# Fitting a minibinder to the Prp protease

How does a small protein hold on to a surface with few charges to pair with? That is the problem at this site on Prp, a ribosomal processing cysteine protease from Clostridia. The site is mostly helical, with aliphatic side chains interspersed with polar ones and a few acidic residues. A binder has to cover the greasy parts while accommodating their polar neighbors.

The target sequence, possibly one domain of the protein: MVRVEIFEDDAGRIAAFQVEGHAGFGESGEDLVCAAVSVLTQTAVLGLEHHLDASPEVEVDKGRLRCTLPVLTVKNAERAEVILRTMYLGLMAIAENYDQYIQVKMRRWTGC

The starting design, a 74-residue minibinder: GTRRRFREIVREAVRVARRAAPRANERTQREFRRLLRFVEENIDDDDFDIETALAILVKLVLFLIQLLREGKRR

Backbone model:
Amino acid sequence: MVRVEIFEDDAGRIAAFQVEGHAGFGESGEDLVCAAVSVLTQTAVLGLEHHLDASPEVEVDKGRLRCTLPVLTVKNAERAEVILRTMYLGLMAIAENYDQYIQVKMRRWTGC
Amino acid sequence: GTRRRFREIVREAVRVARRAAPRANERTQREFRRLLRFVEENIDDDDFDIETALAILVKLVLFLIQLLREGKRR
């Protein structure tokens, strides 16, 4: 199962996200969902890196991707929210029909 | 950095799609071969273009969803 956590700050904007889950050598449905999620989240990361003056912090471990926004200007924060909210809608669209393979949860962002 | 991570994700997605595509219908297999050609022509371009990168990612995600839908129908 692919697990996506979306972290919202006090303003209700997406501040970070994390994707966990093993691309299995098993069921083809899980592999396809994992690949689709990876491609969709990479699209968002690429958009952030291209459109923001400050790049997001991206951490990649075995079976885990974590992306955290830096401190942003008002204009860049608006751009980041559009990009990440679009990613979130895409993830939810996948989850709607493939909930045995993907779970998307909203969390409160508790950074320092 | 970003270009290396992009290439790794694309190559993995292609690998997964290649494994699943033979079970798809003939039209879908032809679409996969066209997608592969597009990816191969562009993936190693040292002049990384955001539009080309997004085109690869969008074509891949749409194709992966198509494979999911075909597998669900049997």
């Amino acid at each position: 199962m692919v697990r996506v956590e979306i972290f919202e700050d006090d303003a209700g904007r997406i501040a970070a996200f994390q994707v966990e889950g093993h691309a299995g050598f098993g069921e083809s449905g899980e592999d396809l969902v994992c690949a689709a999620v990876s491609v969709l989240t990479q699209t968002a990361v690429l958009g952030l890196e291209h459109h923001l003056d400050a790049s997001p912090e991206v951490e990649v471990d075995k079976g885990r991707l974590r992306c955290t926004l830096p401190v942003l200007t008002v204009k860049n924060a608006e751009r980041a929210e559009v990009i990440l909210r679009t990613m979130y809608l895409g993830l939810m669209a996948i989850a709607e029909n493939y909930d045995q393979y993907i779970q998307v949860k909203m969390r409160r962002w508790t950074g320092c | 950095g970003t270009r290396r991570r992009f290439r790794e994700i694309v190559r993995e997605a292609v690998r997964v799609a290649r494994r699943a595509a033979p079970r798809a219908n003939e039209r879908t297999q032809r679409e996969f071969r066209r997608l592969l050609r597009f990816v191969e022509e562009n993936i190693d371009d040292d002049d990384f273009d955001i539009e080309t990168a997004l085109a690869i990612l969008v074509k891949l995600v749409l194709f992966l969803i198509q494979l999911l839908r075909e597998g669900k129908r049997r």

The binder meets Prp with its first and third helices, and each mutant is made from the best design so far and compared with it. All structures and binding effects here are computed, so experiments might tell a different story.

## 1. Ile9→Thr and Phe48→Ile

What happens with Ile9→Thr in the first helix and Phe48→Ile in a loop? Predicted affinity is higher, and both mutations are kept. Thr9 rests on the target's Ser38, Val39 and Gln42, just as isoleucine does, while position 48 has no steady contact either way. A hydroxyl may suit that partly polar patch, but neither mutation can be credited alone.

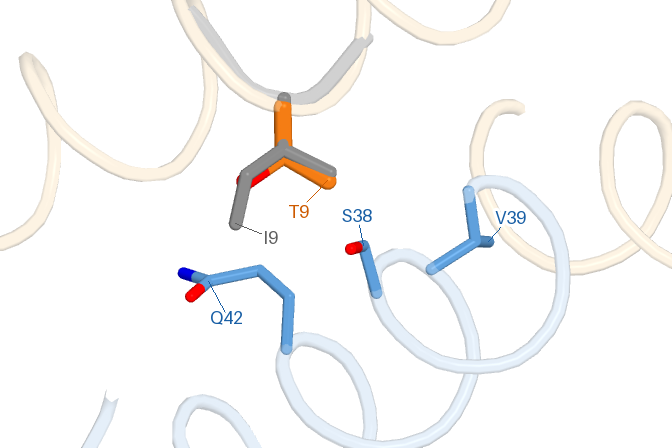
Ile9→Thr beside Ser38, Val39 and Gln42, with the old side chain in gray, the new one in orange and target residues in blue. In every panel, a dashed line is a polar contact in that particular model; a bond that most other predictions lack is treated as absent in the text.

## 2. Leu57→Phe and Leu60→Phe

How does the third helix respond to Leu57→Phe with Leu60→Phe? This mutant comes out far behind in the prediction. Both leucines lie against the target's Val39, and Leu57 also reaches Gln42 and Thr43. With two rings in their place, no reliable binding arrangement emerges, perhaps because they crowd the same spot.

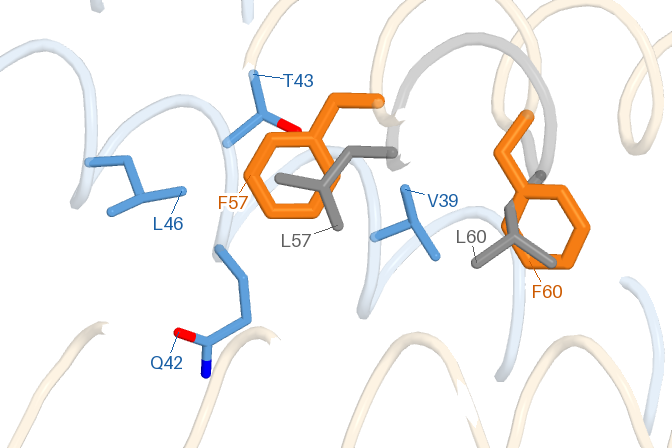
Leu57→Phe and Leu60→Phe with the target's Val39, Gln42, Thr43 and Leu46.

## 3. Leu57→Phe

And Leu57→Phe on its own? Predicted affinity is lower. The ring retains leucine's partners and adds the target's Leu46, but farther along the helix, the binder's Val61 leaves the target's Ala36 and its Leu68 leaves Gly29. A bulky group can apparently gain contact locally while unseating its neighbors.

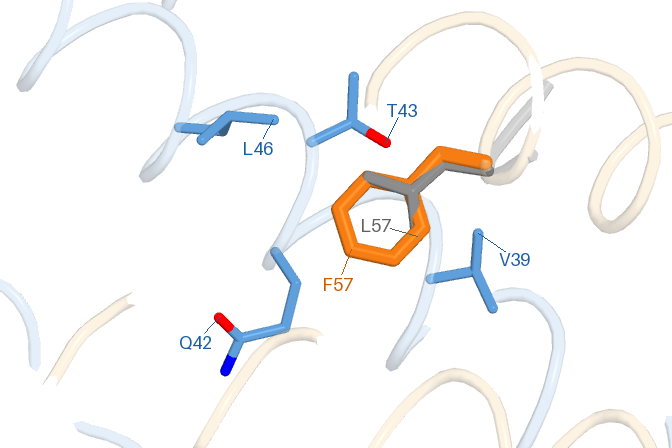
Leu57→Phe with the target's Val39, Gln42, Thr43 and Leu46.

## 4. Arg5→Glu and Leu62→Ala

What follows from a charge reversal in the first helix, Arg5→Glu, paired with Leu62→Ala in the third? The pair comes out ahead in the prediction and is carried forward. Arg5 forms a salt bridge with the target's Glu49 and touches its Val58, whereas Glu5 lies against the target's Val60. Position 62 has no lasting contact before or after. The salt bridge seems dispensable, but the contacts do not explain the gain.

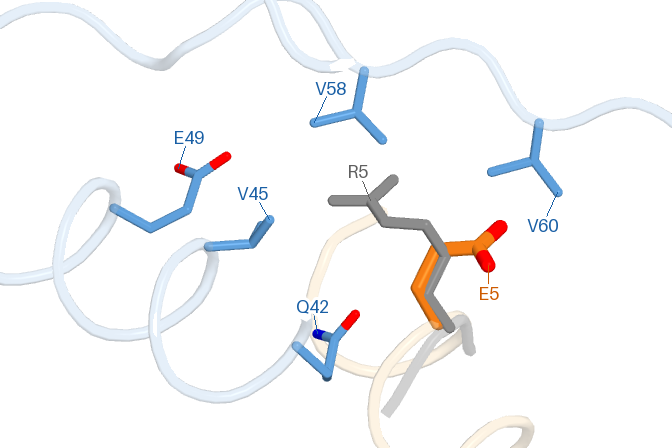
Arg5→Glu with the target's Gln42, Val45, Glu49, Val58 and Val60.

## 5. Leu57→Phe

How does Leu57→Phe fare in this updated binder? Predicted affinity is much lower. Leucine now spans the target's Val39, Gln42, Thr43 and Leu46, but phenylalanine holds only Val39 and Thr43, and the binder's Val61 again loses Ala36. A flat, rigid ring seems to fit here less well than a branched chain.

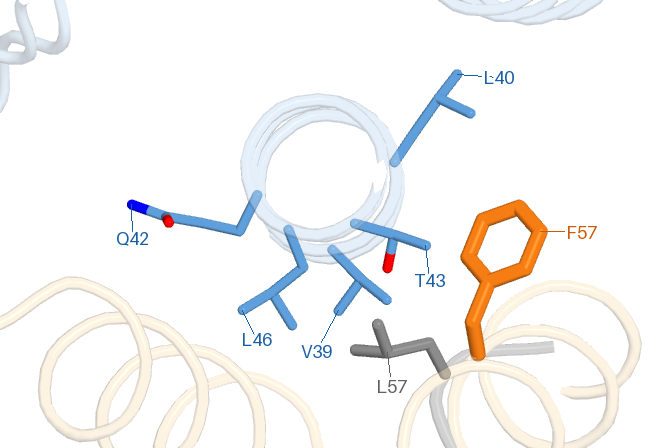
Leu57→Phe with the target's Val39, Leu40, Gln42, Thr43 and Leu46.

## 6. Leu64→Phe and Leu68→Phe

What about rings later in the third helix, with Leu64→Phe and Leu68→Phe? The mutant falls behind in the prediction. On the target, Phe64 adds Leu32 to its contacts with Ala35 and Ala36, and Phe68 gives up Gly29 for Ala36 and Ile94. Meanwhile the binder's Val61 shifts from Ala36 to Leu40, its Ile65 loses Ile94 and its Leu67 loses Leu32. The rings may simply be displacing useful packing.

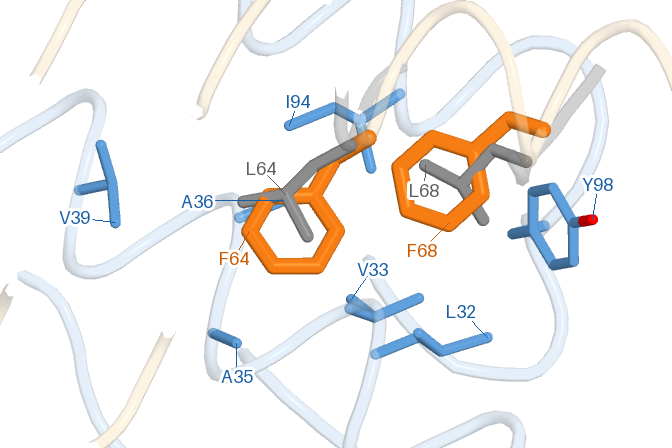
Leu64→Phe and Leu68→Phe with the target's Leu32, Ala35, Ala36, Ile94 and Tyr98, the old binder laid onto the new pose.

## 7. Glu12→Ala and Val61→Ile

Do Glu12→Ala in the first helix and Val61→Ile in the third make a difference? Predicted affinity is about the same, so neither is kept. Position 12 has no steady target partner. Ile61 stays on the target's Val39 and exchanges Ala36 for Leu40, which looks like an even trade of nonpolar contacts.

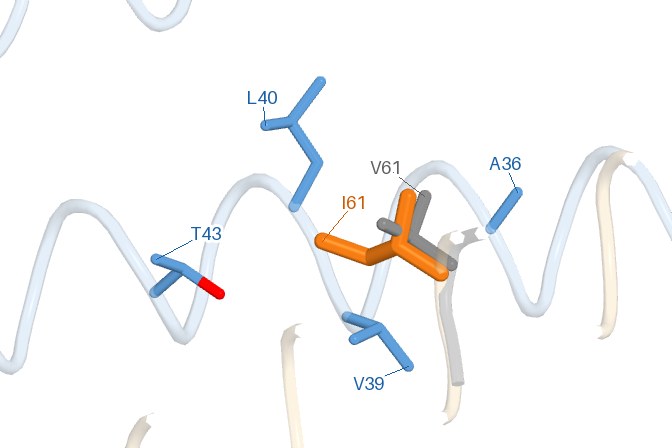
Val61→Ile with the target's Ala36, Val39, Leu40 and Thr43.

## 8. Lys72→Ala

What does Lys72→Ala do at the end of the third helix? It raises predicted affinity and joins the best design so far. Lysine donates a hydrogen bond to the backbone of the target's Asn97 and leans on Tyr98. Alanine still touches Tyr98 and hydrogen-bonds to it through its own backbone. A short side chain may let the helix end settle better, even though the binder's Val61 and Leu68 lose the target's Ala36 and Gly29, respectively.

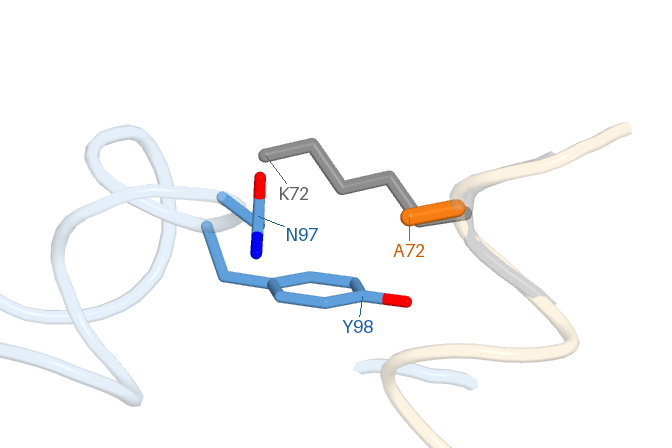
Lys72→Ala with the target's Asn97 and Tyr98, the old binder laid onto the new pose.

## 9. Ala13→Leu

How does the first helix take Ala13→Leu? Predicted affinity is far lower. Alanine only grazes the target's Ala35 and Val39, and with leucine the complex cannot be modelled with confidence. Light contact need not mean spare room: the gap may fit little more than a methyl group.

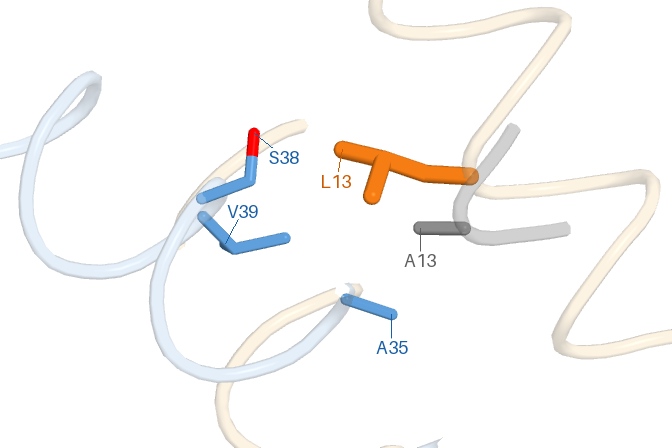
Ala13→Leu with the target's Ala35, Ser38 and Val39.

## 10. Ala13→Ile and Val58→Leu

Where does Ala13→Ile lead, together with Val58→Leu in the third helix? This mutant lands far behind in the prediction. Ile13 does press on the target's Ala35 and Val39, and the binder's Leu68 gains Ile94. However, its Thr9 loses the target's Ser38 and Val39, and its Leu54 loses Thr43. The binder's position 58 only brushes Thr43 either way. Given the previous mutant, bulk at 13 is the likelier cause, though this pair cannot prove it.

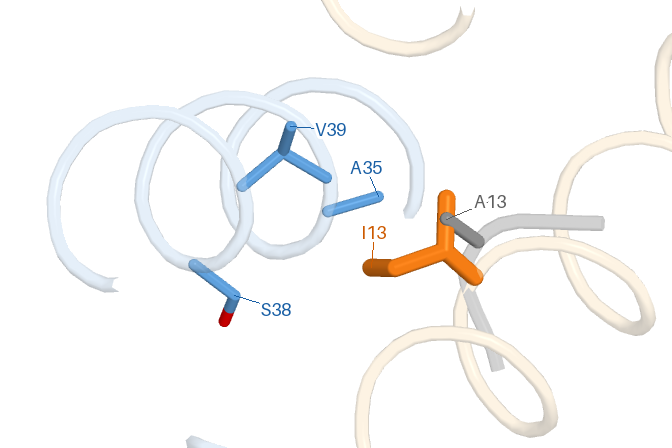
Ala13→Ile with the target's Ala35, Ser38 and Val39.

## 11. Arg69→Lys

Does Arg69→Lys, late in the third helix, matter? The prediction is essentially unchanged, and arginine stays. Neither side chain engages the target steadily here, and the positive charge is preserved.

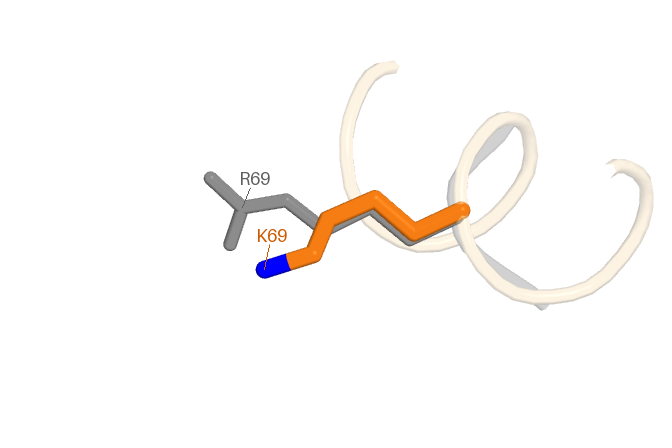
Arg69→Lys, with no target residue near enough to be drawn.

## 12. Gly71→Leu

What comes of Gly71→Leu near the end of the same helix? Predicted affinity is higher, and the mutation is retained. Glycine skims the target's Tyr98, and leucine only lightly touches Tyr98 and Leu32. The firmer gains are distant: the binder's Glu51 and Leu54 reach the target's His50, and Leu54 also meets Gly47. Leucine favors helices much more than glycine does, so it may steady the whole helix against Prp.

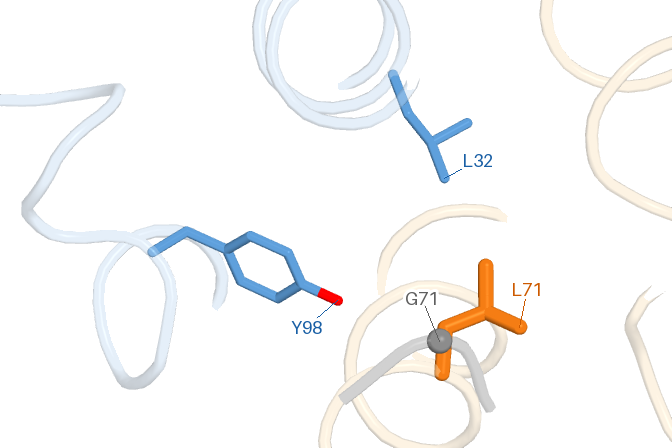
Gly71→Leu with the target's Leu32 and Tyr98.

## 13. Leu68→Lys

What if Leu68→Lys brings a charge to the third helix? The mutant trails far behind in the prediction, with no dependable pose. Leu68 nestles among the target's Leu32, Ile94 and Tyr98 and makes a backbone hydrogen bond to Tyr98. Lysine would probably have to shed water in that nonpolar pocket without finding a compensating charge.

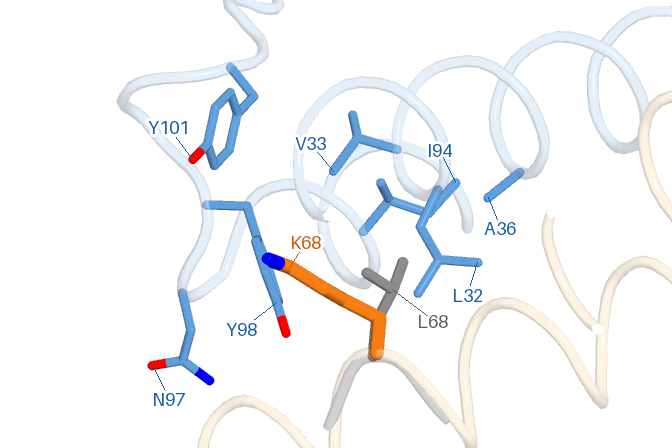
Leu68→Lys with the target's Leu32, Ile94 and Tyr98, the mutant laid onto the earlier design's pose.

## 14. Glu5→Arg and Arg74→Gln

What is the effect of Glu5→Arg, restoring the original residue, with Arg74→Gln at the binder's tail? Predicted affinity holds level, and the best design so far stands. Arg5 moves from the target's Val60 to its Val58 without regaining the salt bridge, and the binder's Glu51 loses the target's His50. Position 74 has no regular partner. This suggests that the sign of the charge at 5 matters little.

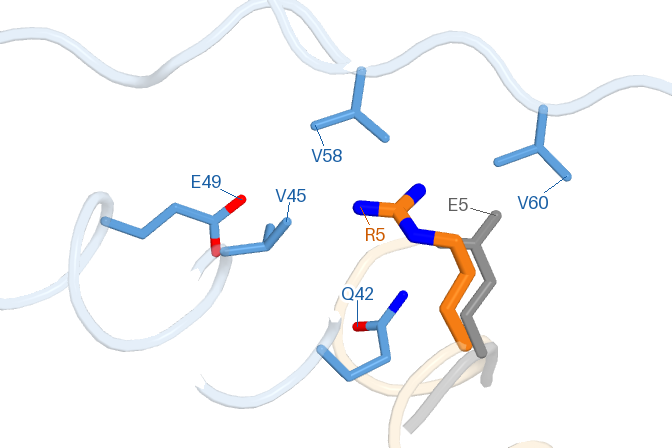
Glu5→Arg with the target's Gln42, Val45, Glu49, Val58 and Val60.

## 15. Phe6→Val and Arg69→Lys

How do Phe6→Val in the first helix and Arg69→Lys act together? The prediction is roughly a tie, so both are set aside. Either residue at 6 just grazes the target's Gln42 and Leu46. Arg69 by now forms a salt bridge with the target's Glu96, which lysine lacks, and the binder's Leu54 loses Gly47. The bridge may be worth little, as is common where water competes for the charges.

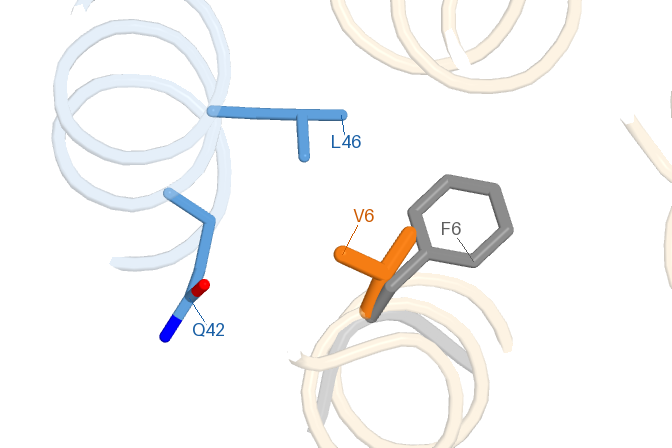
Phe6→Val with the target's Gln42 and Leu46.

## 16. Glu5→Asp

Does shortening the acid with Glu5→Asp change anything? Predicted affinity is much the same, and glutamate remains. Aspartate only skims the target's Gln42 and Val60, so glutamate's closer contact with Val60 appears to contribute little.

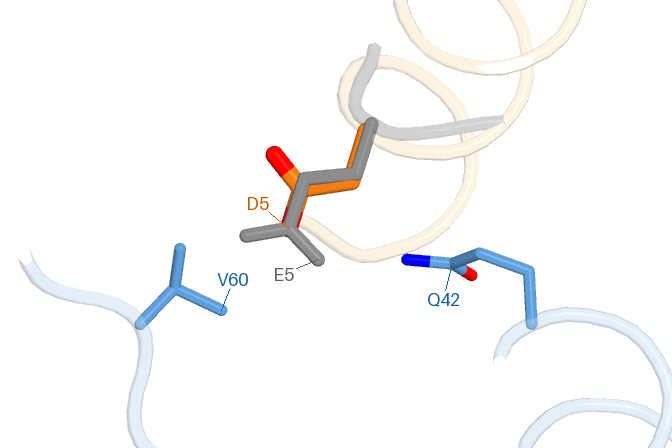
Glu5→Asp with the target's Gln42 and Val60.

## 17. Leu57→Gln

How does a polar residue of similar size, Leu57→Gln, perform? It comes out behind in the prediction. Glutamine keeps the target's Val39 and Thr43 and gains a hydrogen bond to Thr43, but loses Gln42 and Leu46. The binder's Glu51 and Leu54 also let go of the target's His50, and Leu54 of Gly47. The new bond apparently cannot repay the lost packing. With the phenylalanine mutants, this suggests that position 57 needs both leucine's shape and its greasiness.

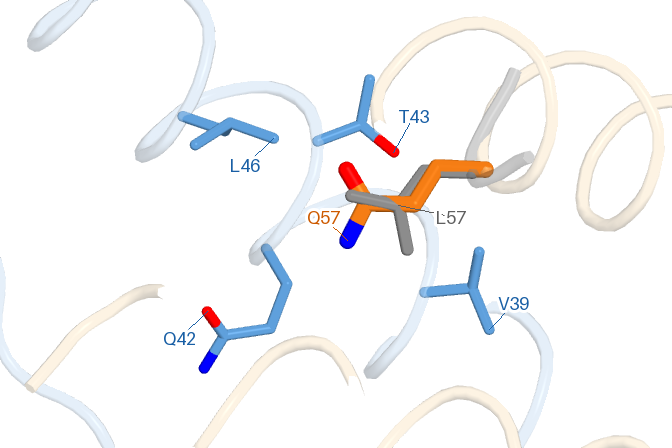
Leu57→Gln with the target's Val39, Gln42, Thr43 and Leu46.

## What Prp asks of a binder

The best design overall is mutant 12, which carries Arg5→Glu, Ile9→Thr, Phe48→Ile, Leu62→Ala, Gly71→Leu and Lys72→Ala. Its predicted affinity is far higher than the starting design's, and its interface is modelled with confidence.

Its sequence: GTRREFRETVREAVRVARRAAPRANERTQREFRRLLRFVEENIDDDDIDIETALAILVKLVAFLIQLLRELARR

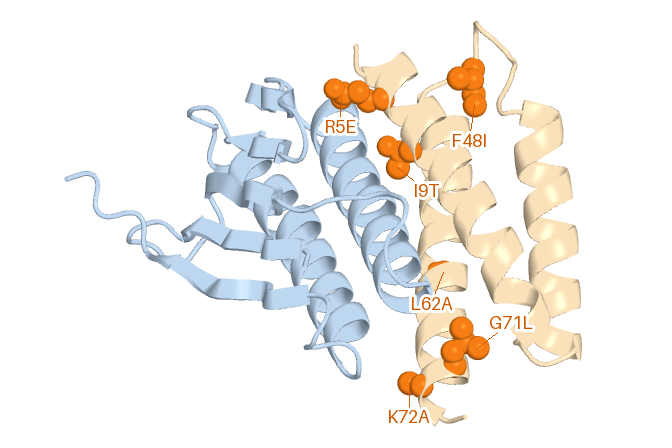
The whole final complex, with the target in pale blue, the binder in pale orange and side chains that differ from the start as orange spheres.

The predictions favor an aliphatic stripe along the binder's third helix. Its Leu54 and Leu57 cover the target around Thr43 and Leu46, its Leu60, Val61 and Leu64 surround the target's Val39, and its Ile65, Leu67 and Leu68 cover the patch formed by Leu32, Ile94 and Tyr98. At the helix end, leucine is favored over glycine at 71, and alanine over lysine at 72.

On the first helix, the favored design has compact side chains: Thr9 against the target's Ser38, Val39 and Gln42, a small Ala13, and Val16 and Ala20 beside the target's Leu32. Binder positions 5 and 69 appear tolerant, and their salt bridges seem optional.

The predictions argue against a ring or a polar amide at 57, paired rings at 64 and 68, a positive charge at 68 and bulk at 13. They favor side chains that fit their own spot while leaving the rest of the helix seated.